Designing a minibinder against a Rha family transcriptional regulator

The target is a Rha family transcriptional regulator from Sphingomonas, and the sequence used here may be only one domain of it: MHNPAEALIDALGGTTAVSRLTDAPLSTVHSWRKNGIPRSRLSHLRLAVKVAKVDVDFDRLAVGVTPEAARAA
The starting binder is a minibinder of 81 residues: SNDDDEANRIGVEIVDIAQANPGARAGSPAGRRIISLLRRFIRALRRNDDDDGPTVVRLVLTALRENVPDLADEFERLLAQ

Computed backbone of the complex, before any changes:
């Protein structure tokens, strides 16, 4: 596991899958891989994952995915 | 803390209850809880001038329609107020 944001996105099915879940552009999701997922966007992603009933342990996967957490690591 | 984080937290709780209580009527205990949360949800969204509001509303409405359609109708009614 090299990057928590990248790991979460991959667990959800990759950049295209996350783009579909959130209605965010592919370029935006791509930037989340590099820079982390902003807290407000993480909240929306959590909701989208729950609505779509994606079978993941979101709370566990979301540890350390924000830009602030990535900077501290 | 901010109001968009609050709306998302309430949205998750609404979806959790809806998915756990398929077919629940508006007058049921689960239905009354959802209605109470929907009122708080709408207040949180309205306090926050956020581009993401329509997306969050659409997500919650989708979950209500799939699981508790009586509550989806109620949500639309509350939004119109």
């Amino acid at each position: 596991m090299h990057n928590p944001a990248e790991a979460l996105i991959d667990a959800l099915g990759g950049t295209t899958a996350v783009s579909r879940l959130t209605d965010a552009p592919l370029s935006t999701v791509h930037s989340w891989r590099k820079n982390g997922i902003p807290r407000s966007r993480l909240s929306h992603l959590r909701l989208a994952v729950k609505v779509a009933k994606v079978d993941v342990d979101f709370d566990r996967l979301a540890v350390g995915v924000t830009p602030e957490a990535a900077r501290a690591a | 803390s901010n109001d968009d984080d609050e709306a998302n937290r309430i949205g998750v709780e609404i979806v959790d209850i809806a998915q756990a209580n398929p077919g629940a009527r508006a007058g049921s205990p689960a239905g009354r809880r959802i209605i109470s949360l929907l009122r708080r949800f709408i207040r949180a969204l309205r306090r926050n001038d956020d581009d993401d509001g329509p997306t969050v509303v659409r997500l919650v409405l989708t979950a209500l329609r799939e699981n508790v359609p009586d509550l989806a109708d109620e949500f639309e009614r509350l939004l119109a107020q």
Every structure and every effect on binding described below is the output of a prediction model; none of it has been measured in a laboratory.

We begin with V to I at position 56, made on the starting binder, which is the first parent. In this variant, predicted recognition of the target is intact, neither better nor worse, so the parent stays as it is. Position 56 lies on the binder's third helix. In the parent, V56 rests against the target's H44; in the variant, I56 sits against the target's L47 instead. Isoleucine is valine with one more carbon, still nonpolar and still branched. A likely reading is that one modest nonpolar contact has been exchanged for another, with little net change.

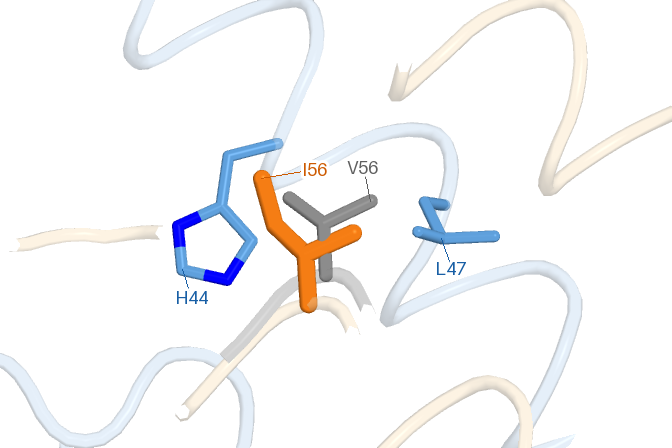
Close-up of V to I at position 56, old side chain in gray, new one in orange, and target residues H44 and L47 in blue. Each close-up shows one of several predicted models, with close polar atoms joined by dashes; only those that persist from model to model count as bonds in the text.

The next step stays on the third helix with V to M at position 60. The sequence containing this replacement is predicted to bind the target with unchanged tightness, and the parent is kept. V60 makes only marginal contact with the target's L47, and M60 makes no lasting contact with the target at all. Nearby, the binder's L59 picks up a contact with the target's V51. Methionine is longer and more flexible than valine, but here the extra length finds nothing to hold. Since V60 contributes so little in this parent, it is reasonable to infer that there is little to lose by changing it.

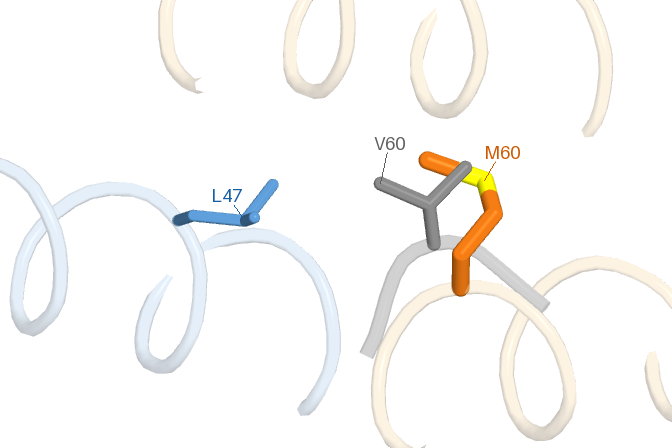
Close-up of V to M at position 60, with target residue L47.

One residue back along the same helix comes L to F at position 59. The mutation is predicted to compromise affinity for the target, and the parent is retained. In the parent, L59 lies against L47 and A48 of the target, a small nonpolar patch. For the variant, the model does not settle on a placement of the binder that can be trusted, so there are no new contacts to read. Phenylalanine is as nonpolar as leucine, so loss of greasy character cannot be the explanation. Its rigid, bulky ring may simply be a poor fit for the space that leucine fills.

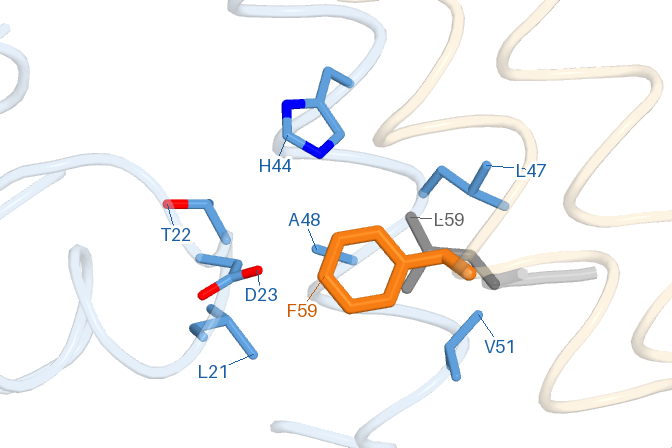
Close-up of L to F at position 59, with target residues L21, T22, D23, H44, L47, A48 and V51.

Further along the third helix is N to G at position 67. With this replacement applied, binding to the target is presumably maintained, and the parent does not change. N67 only grazes the target's K53, and G67, having no side chain, has no lasting contact with the target. The model therefore treats the asparagine side chain as dispensable. This is a little surprising on general grounds, because glycine tends to loosen helices, but no such cost appears in the prediction. The likely inference is that this position sits at the margin of the interface, where a weak polar contact carries little weight.

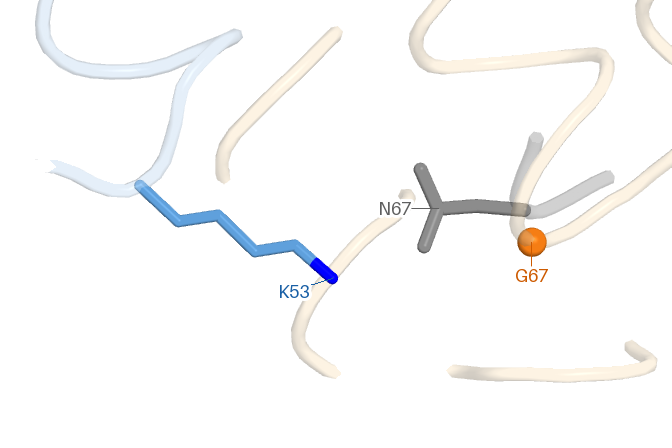
Close-up of N to G at position 67, with target residue K53.

We return to position 59, this time with L to S. In this variant, predicted recognition of the target is poorer, and the parent stands. The leucine being removed is the one that lies against the target's L47 and A48. Once again the model offers no reliable placement for the altered binder, so its contacts cannot be compared one by one. Serine is small and polar, nearly the opposite of leucine. The probable cause is the loss of nonpolar bulk facing a nonpolar patch. Taken with the phenylalanine result, this suggests that the position is sensitive both to losing its greasy side chain and to gaining a ring.

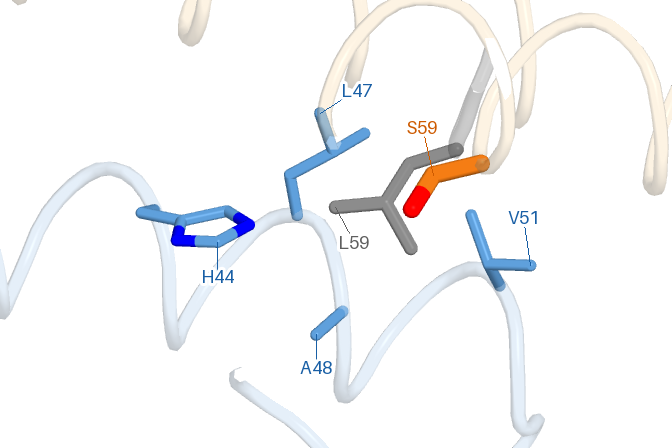
Close-up of L to S at position 59, with target residues H44, L47, A48 and V51.

Position 67 also comes up again, now with N to V. The sequence containing this replacement is predicted to bind the target more loosely, so the parent is unchanged. The starting point is the same slight contact between N67 and the target's K53. With valine in place, the model no longer gives a dependable arrangement of the two proteins. The contacts do not explain why, since glycine at this position also gives up the touch on K53 and does no predicted harm. One cautious inference is that a nonpolar, branched side chain is unwelcome beside a charged lysine, whereas having no side chain is acceptable.

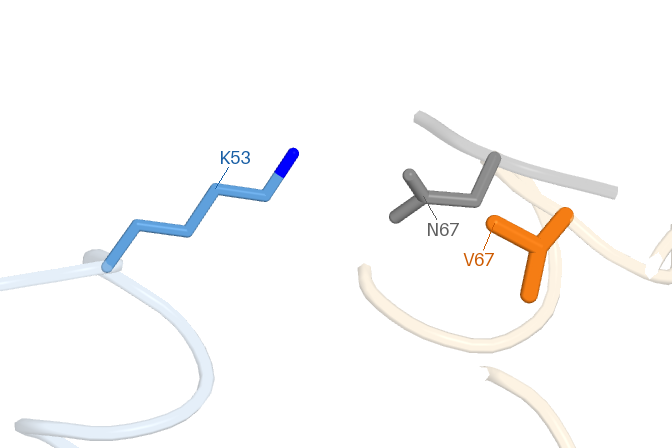
Close-up of N to V at position 67, with target residue K53.

Attention now moves to the first helix, with D to Y at position 5. The mutation is predicted to spare affinity for the target, and the parent is carried on without it. D5 makes only faint contact with R39 and S43 of the target. Y5 does visibly more: it lies against both residues and forms a hydrogen bond with R39. Yet the predicted binding does not improve. A plausible account is that the tyrosine's new contacts are offset by the loss of a negative charge close to a positively charged arginine. The lesson for a reader of structures is that a longer list of contacts need not mean a better binder.

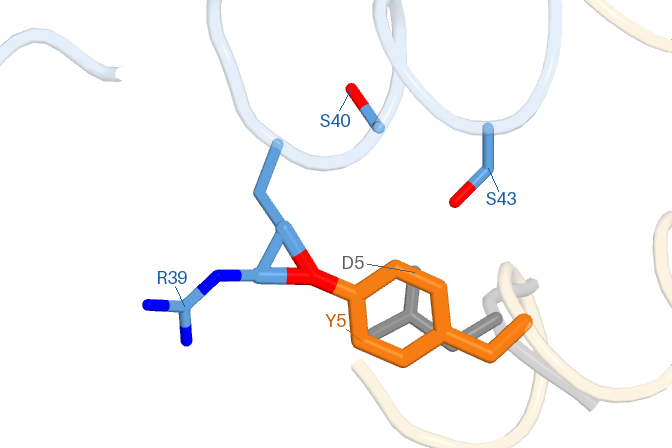
Close-up of D to Y at position 5, with target residues R39, S40 and S43.

Three residues further along the first helix is N to A at position 8. With this replacement applied, binding to the target is presumably enhanced, and the variant becomes the new parent. N8 touches S43 and H44 of the target and has a hydrogen bond with H44. A8 keeps only the contact with S43, so a hydrogen bond has been given up. In exchange, the binder's D5 now sits against S40 and S43, and L59 reaches V51. The inference is that a smaller residue at position 8 lets its neighbors approach the target more closely, and that this outweighs the lost hydrogen bond.

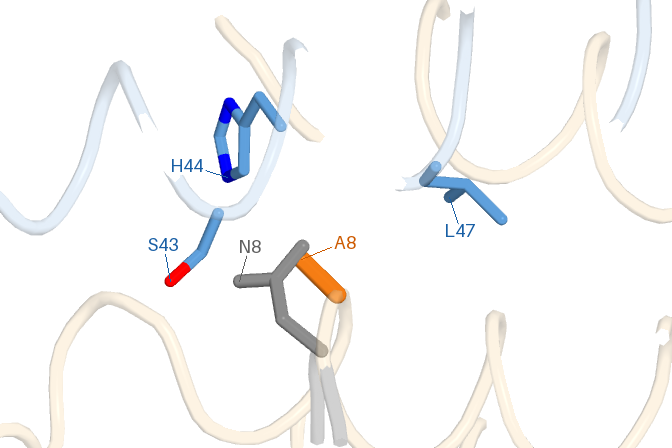
Close-up of N to A at position 8, with target residues S43, H44 and L47.

On the new parent, which has A8, the next step is L to M at position 59. In this variant, predicted recognition of the target is intact, and the parent remains as it is. L59 now lies against L47, A48 and V51 of the target. M59 keeps the first two and lets go of V51. Methionine is close to leucine in size, is nonpolar, and bends easily. That similarity probably explains why it is tolerated where phenylalanine and serine, tried on the earlier parent, are not. The loss of the V51 contact appears to cost nothing that the model registers.

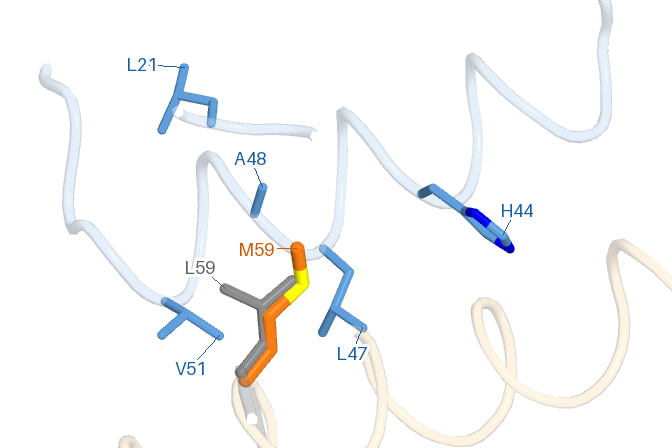
Close-up of L to M at position 59, with target residues L21, H44, L47, A48 and V51.

V to I at position 56 now returns, this time in the presence of A8. The sequence containing this replacement is predicted to bind the target more tightly, and it becomes the parent. In the current parent, V56 rests on the target's L47; I56 rests on both L47 and H44. On the starting binder, the same replacement swapped one contact for the other, whereas here it keeps one and adds the second. The extra carbon of isoleucine is probably what allows it to cover both residues. The comparison teaches something general: the value of a replacement depends on the background in which it is made.

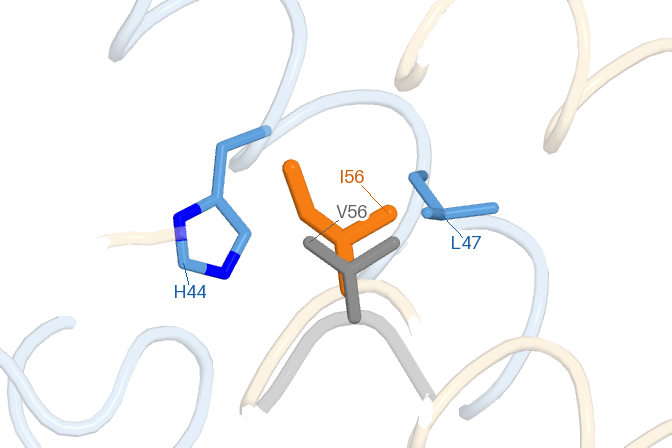
Close-up of V to I at position 56, with target residues H44 and L47.

The following step is on the second helix, I to V at position 35. The mutation is predicted to spare affinity for the target, and the parent is kept. Neither I35 nor V35 has any lasting contact with the target, so nothing at the interface changes directly. Both side chains are nonpolar and branched, and they differ by a single carbon. It is unsurprising that so mild a change, away from the target, leaves the prediction where it was.

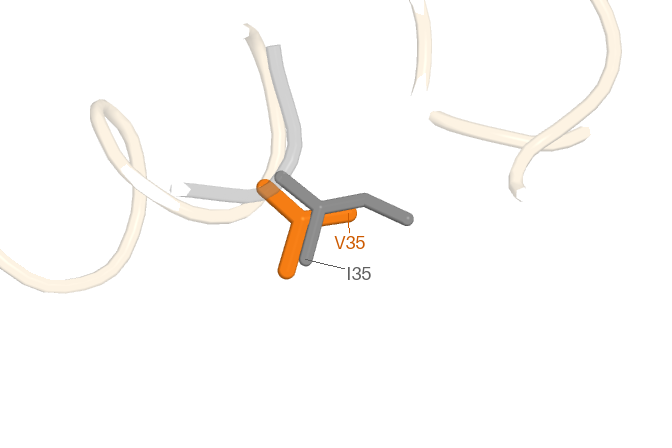
Close-up of I to V at position 35, where no target residue is close enough to be drawn.

Back on the first helix we find V to T at position 12. With this replacement applied, binding to the target is presumably reduced, and the parent stays. V12 lies against R46, L47 and K50 of the target, while T12 keeps only K50. Other contacts go too: D5 leaves S40, and both I56 and V60 leave L47. Valine and threonine have almost the same size and shape, so this is close to a pure test of polarity. The inference is that a hydroxyl group is a poor substitute for a methyl group beside the target's leucine.

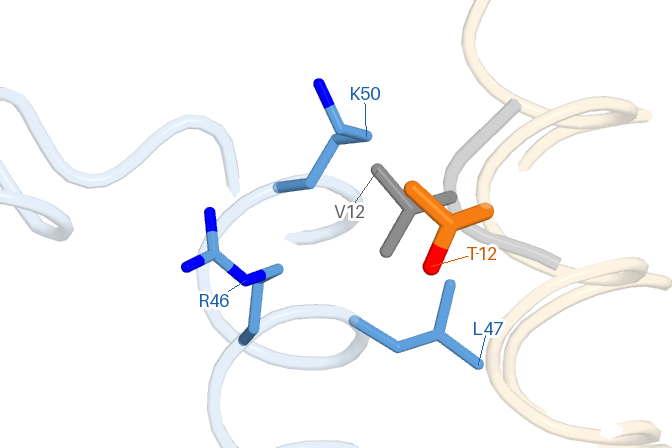
Close-up of V to T at position 12, with target residues R46, L47 and K50.

One helical turn further on is V to E at position 15. In this variant, predicted recognition of the target is much poorer, and the parent is retained. V15 sits against K50 and V51 of the target. E15 gains a salt bridge with K50 but loses V51. Around it, D16 no longer rests against K50, the side chain of Q19 gives up its hydrogen bond to the backbone of K50, and I56 leaves L47. An attractive pairing of charges is therefore not enough. The likely reason is that a charged side chain is costly in a place that calls for a nonpolar one.

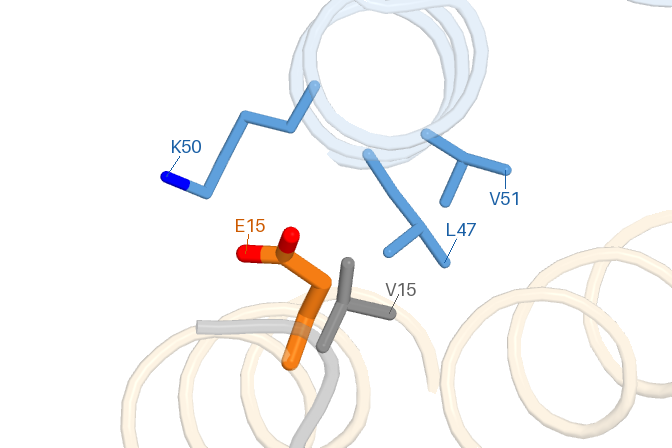
Close-up of V to E at position 15, with target residues L47, K50 and V51.

The same position is then tested with V to W. The sequence containing this replacement is predicted to bind the target with unchanged tightness, so the parent does not change. W15 keeps K50 and loses V51, and the same three neighboring contacts disappear as with glutamate. One contact is new, a salt bridge between the binder's E66 and the target's K53. So two variants with very similar losses have very different predicted outcomes. Those shared losses cannot be what ruins the glutamate variant. What separates the two is character: tryptophan is large but mostly nonpolar, which probably makes it acceptable here.

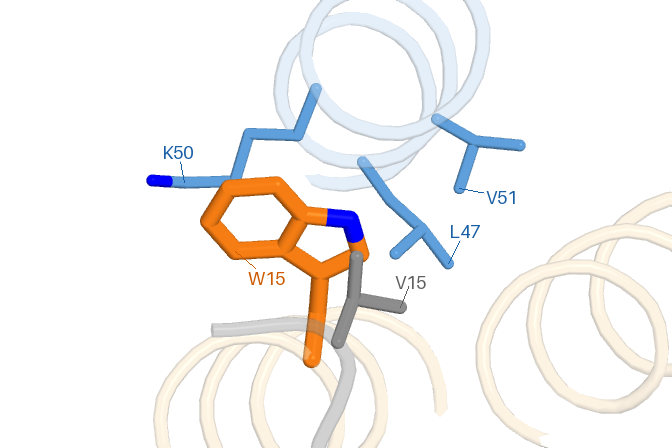
Close-up of V to W at position 15, with target residues L47, K50 and V51.

On the third helix, the next step is T to S at position 55. The mutation is predicted to boost affinity for the target, and the variant becomes the parent. T55 lies against D23 and H44 of the target without a hydrogen bond to either. S55 still lies against D23 and now has hydrogen bonds with both residues. Serine and threonine carry the same hydroxyl group, and serine merely lacks a methyl. The inference is that the smaller side chain leaves the hydroxyl freer to engage its polar neighbors.

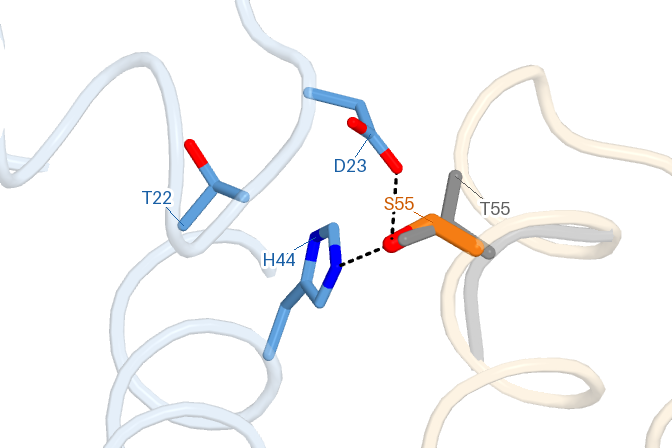
Close-up of T to S at position 55, with target residues T22, D23 and H44.

The parent now carries A8, I56 and S55, and L to V at position 59 is made on it. With this replacement applied, binding to the target is presumably reduced, and the parent stays. V59 keeps all three of leucine's contacts, with L47, A48 and V51. The only recorded loss is at I56, which moves off L47. The contacts thus account for little of the result. Valine is nonpolar but shorter than leucine or methionine, so the shortfall may be one of reach and filling.

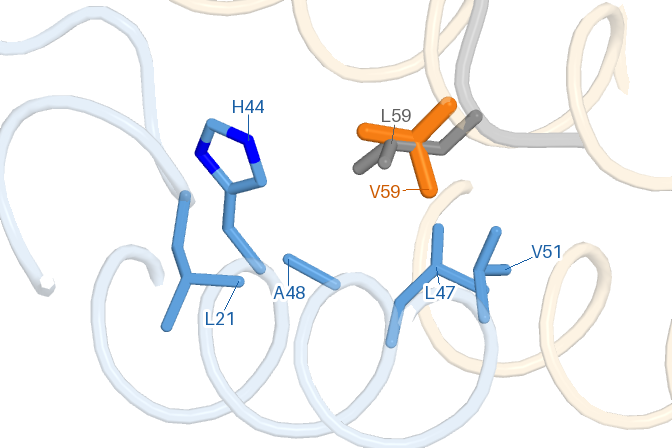
Close-up of L to V at position 59, with target residues L21, H44, L47, A48 and V51.

Position 8 is revisited with A to M. In this variant, predicted recognition of the target is much poorer, and the parent is kept. A8 touches only S43, whereas M8 touches S43 and H44, and Q19 gains a contact with K53. Against these gains, D5 loses both S40 and S43, and I56 loses L47. The long side chain probably takes up room that the neighboring residues need, which fits the earlier benefit of going from asparagine to alanine.

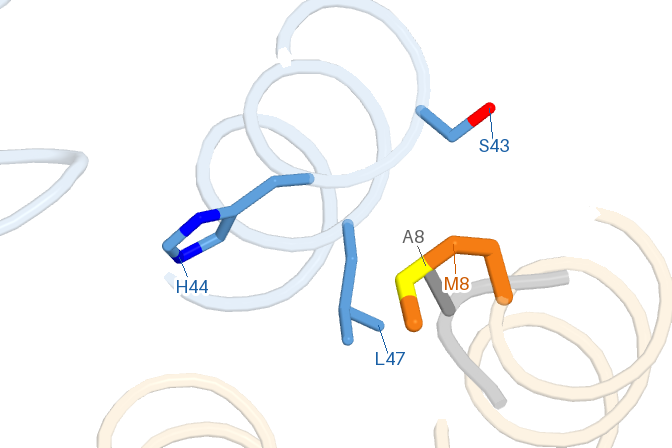
Close-up of A to M at position 8, with target residues S43, H44 and L47.

The last step is A to L at position 63, on the third helix. The sequence containing this replacement is predicted to bind the target more loosely, so the parent stands. A63 and L63 both lie against the target's V51. Elsewhere, V15 shifts from V51 to L47, and Q19 loses its hydrogen bond to the backbone of K50. Leucine is nonpolar, as alanine is, so size is the likelier problem: the larger side chain seems to crowd V15 away from V51.

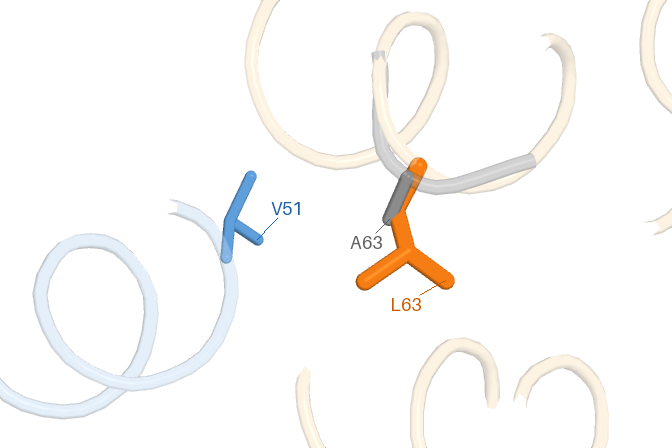
Close-up of A to L at position 63, with target residue V51.

The best design is therefore the starting binder with N to A at position 8, V to I at position 56 and T to S at position 55. It is predicted to bind far better than the starting binder, and the model is confident in its interface: SNDDDEAARIGVEIVDIAQANPGARAGSPAGRRIISLLRRFIRALRRNDDDDGPSIVRLVLTALRENVPDLADEFERLLAQ

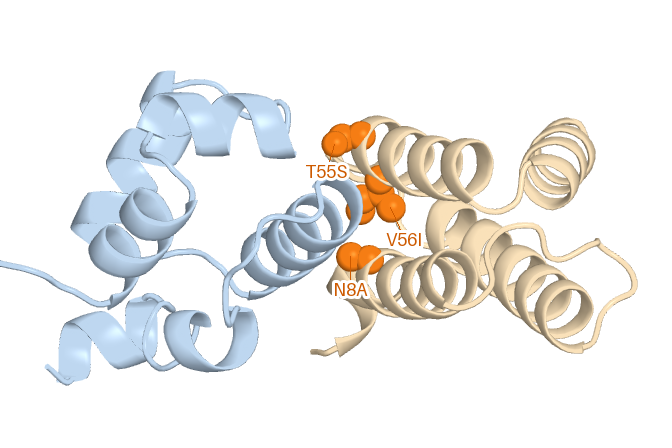
The whole final complex, target in pale blue and binder in pale orange, with the side chains that differ from the starting binder as orange spheres.

What does this target want from a binder? The predictions favor a nonpolar strip facing the target's L47, A48, K50 and V51. On the binder's first helix, V12 should stay nonpolar, since threonine weakens the prediction. Position 15 accepts valine or tryptophan but not glutamate. On the third helix, position 59 favors leucine, or methionine at no predicted cost; phenylalanine, serine and valine all do worse. Isoleucine suits position 56 once alanine is at position 8, though on the starting binder it makes no difference.

Where the helices come close, small residues are favored. Position 8 does best with alanine and very badly with methionine, and position 63 prefers alanine to leucine. Serine at position 55 suits the polar pair D23 and H44. Around the strip, charged pairs frame the final interface: D16 with the target's K50, D52 with R41, and R58 with D23. None of these three was varied, so their importance is only presumed. At the edges, position 67 tolerates glycine but not valine, and tyrosine at position 5 brings no gain, though it was tried only before alanine was in place at position 8. Above all, the predictions advise against putting charge into the nonpolar strip, against bulk at the tight positions, and against judging a replacement by its number of contacts alone.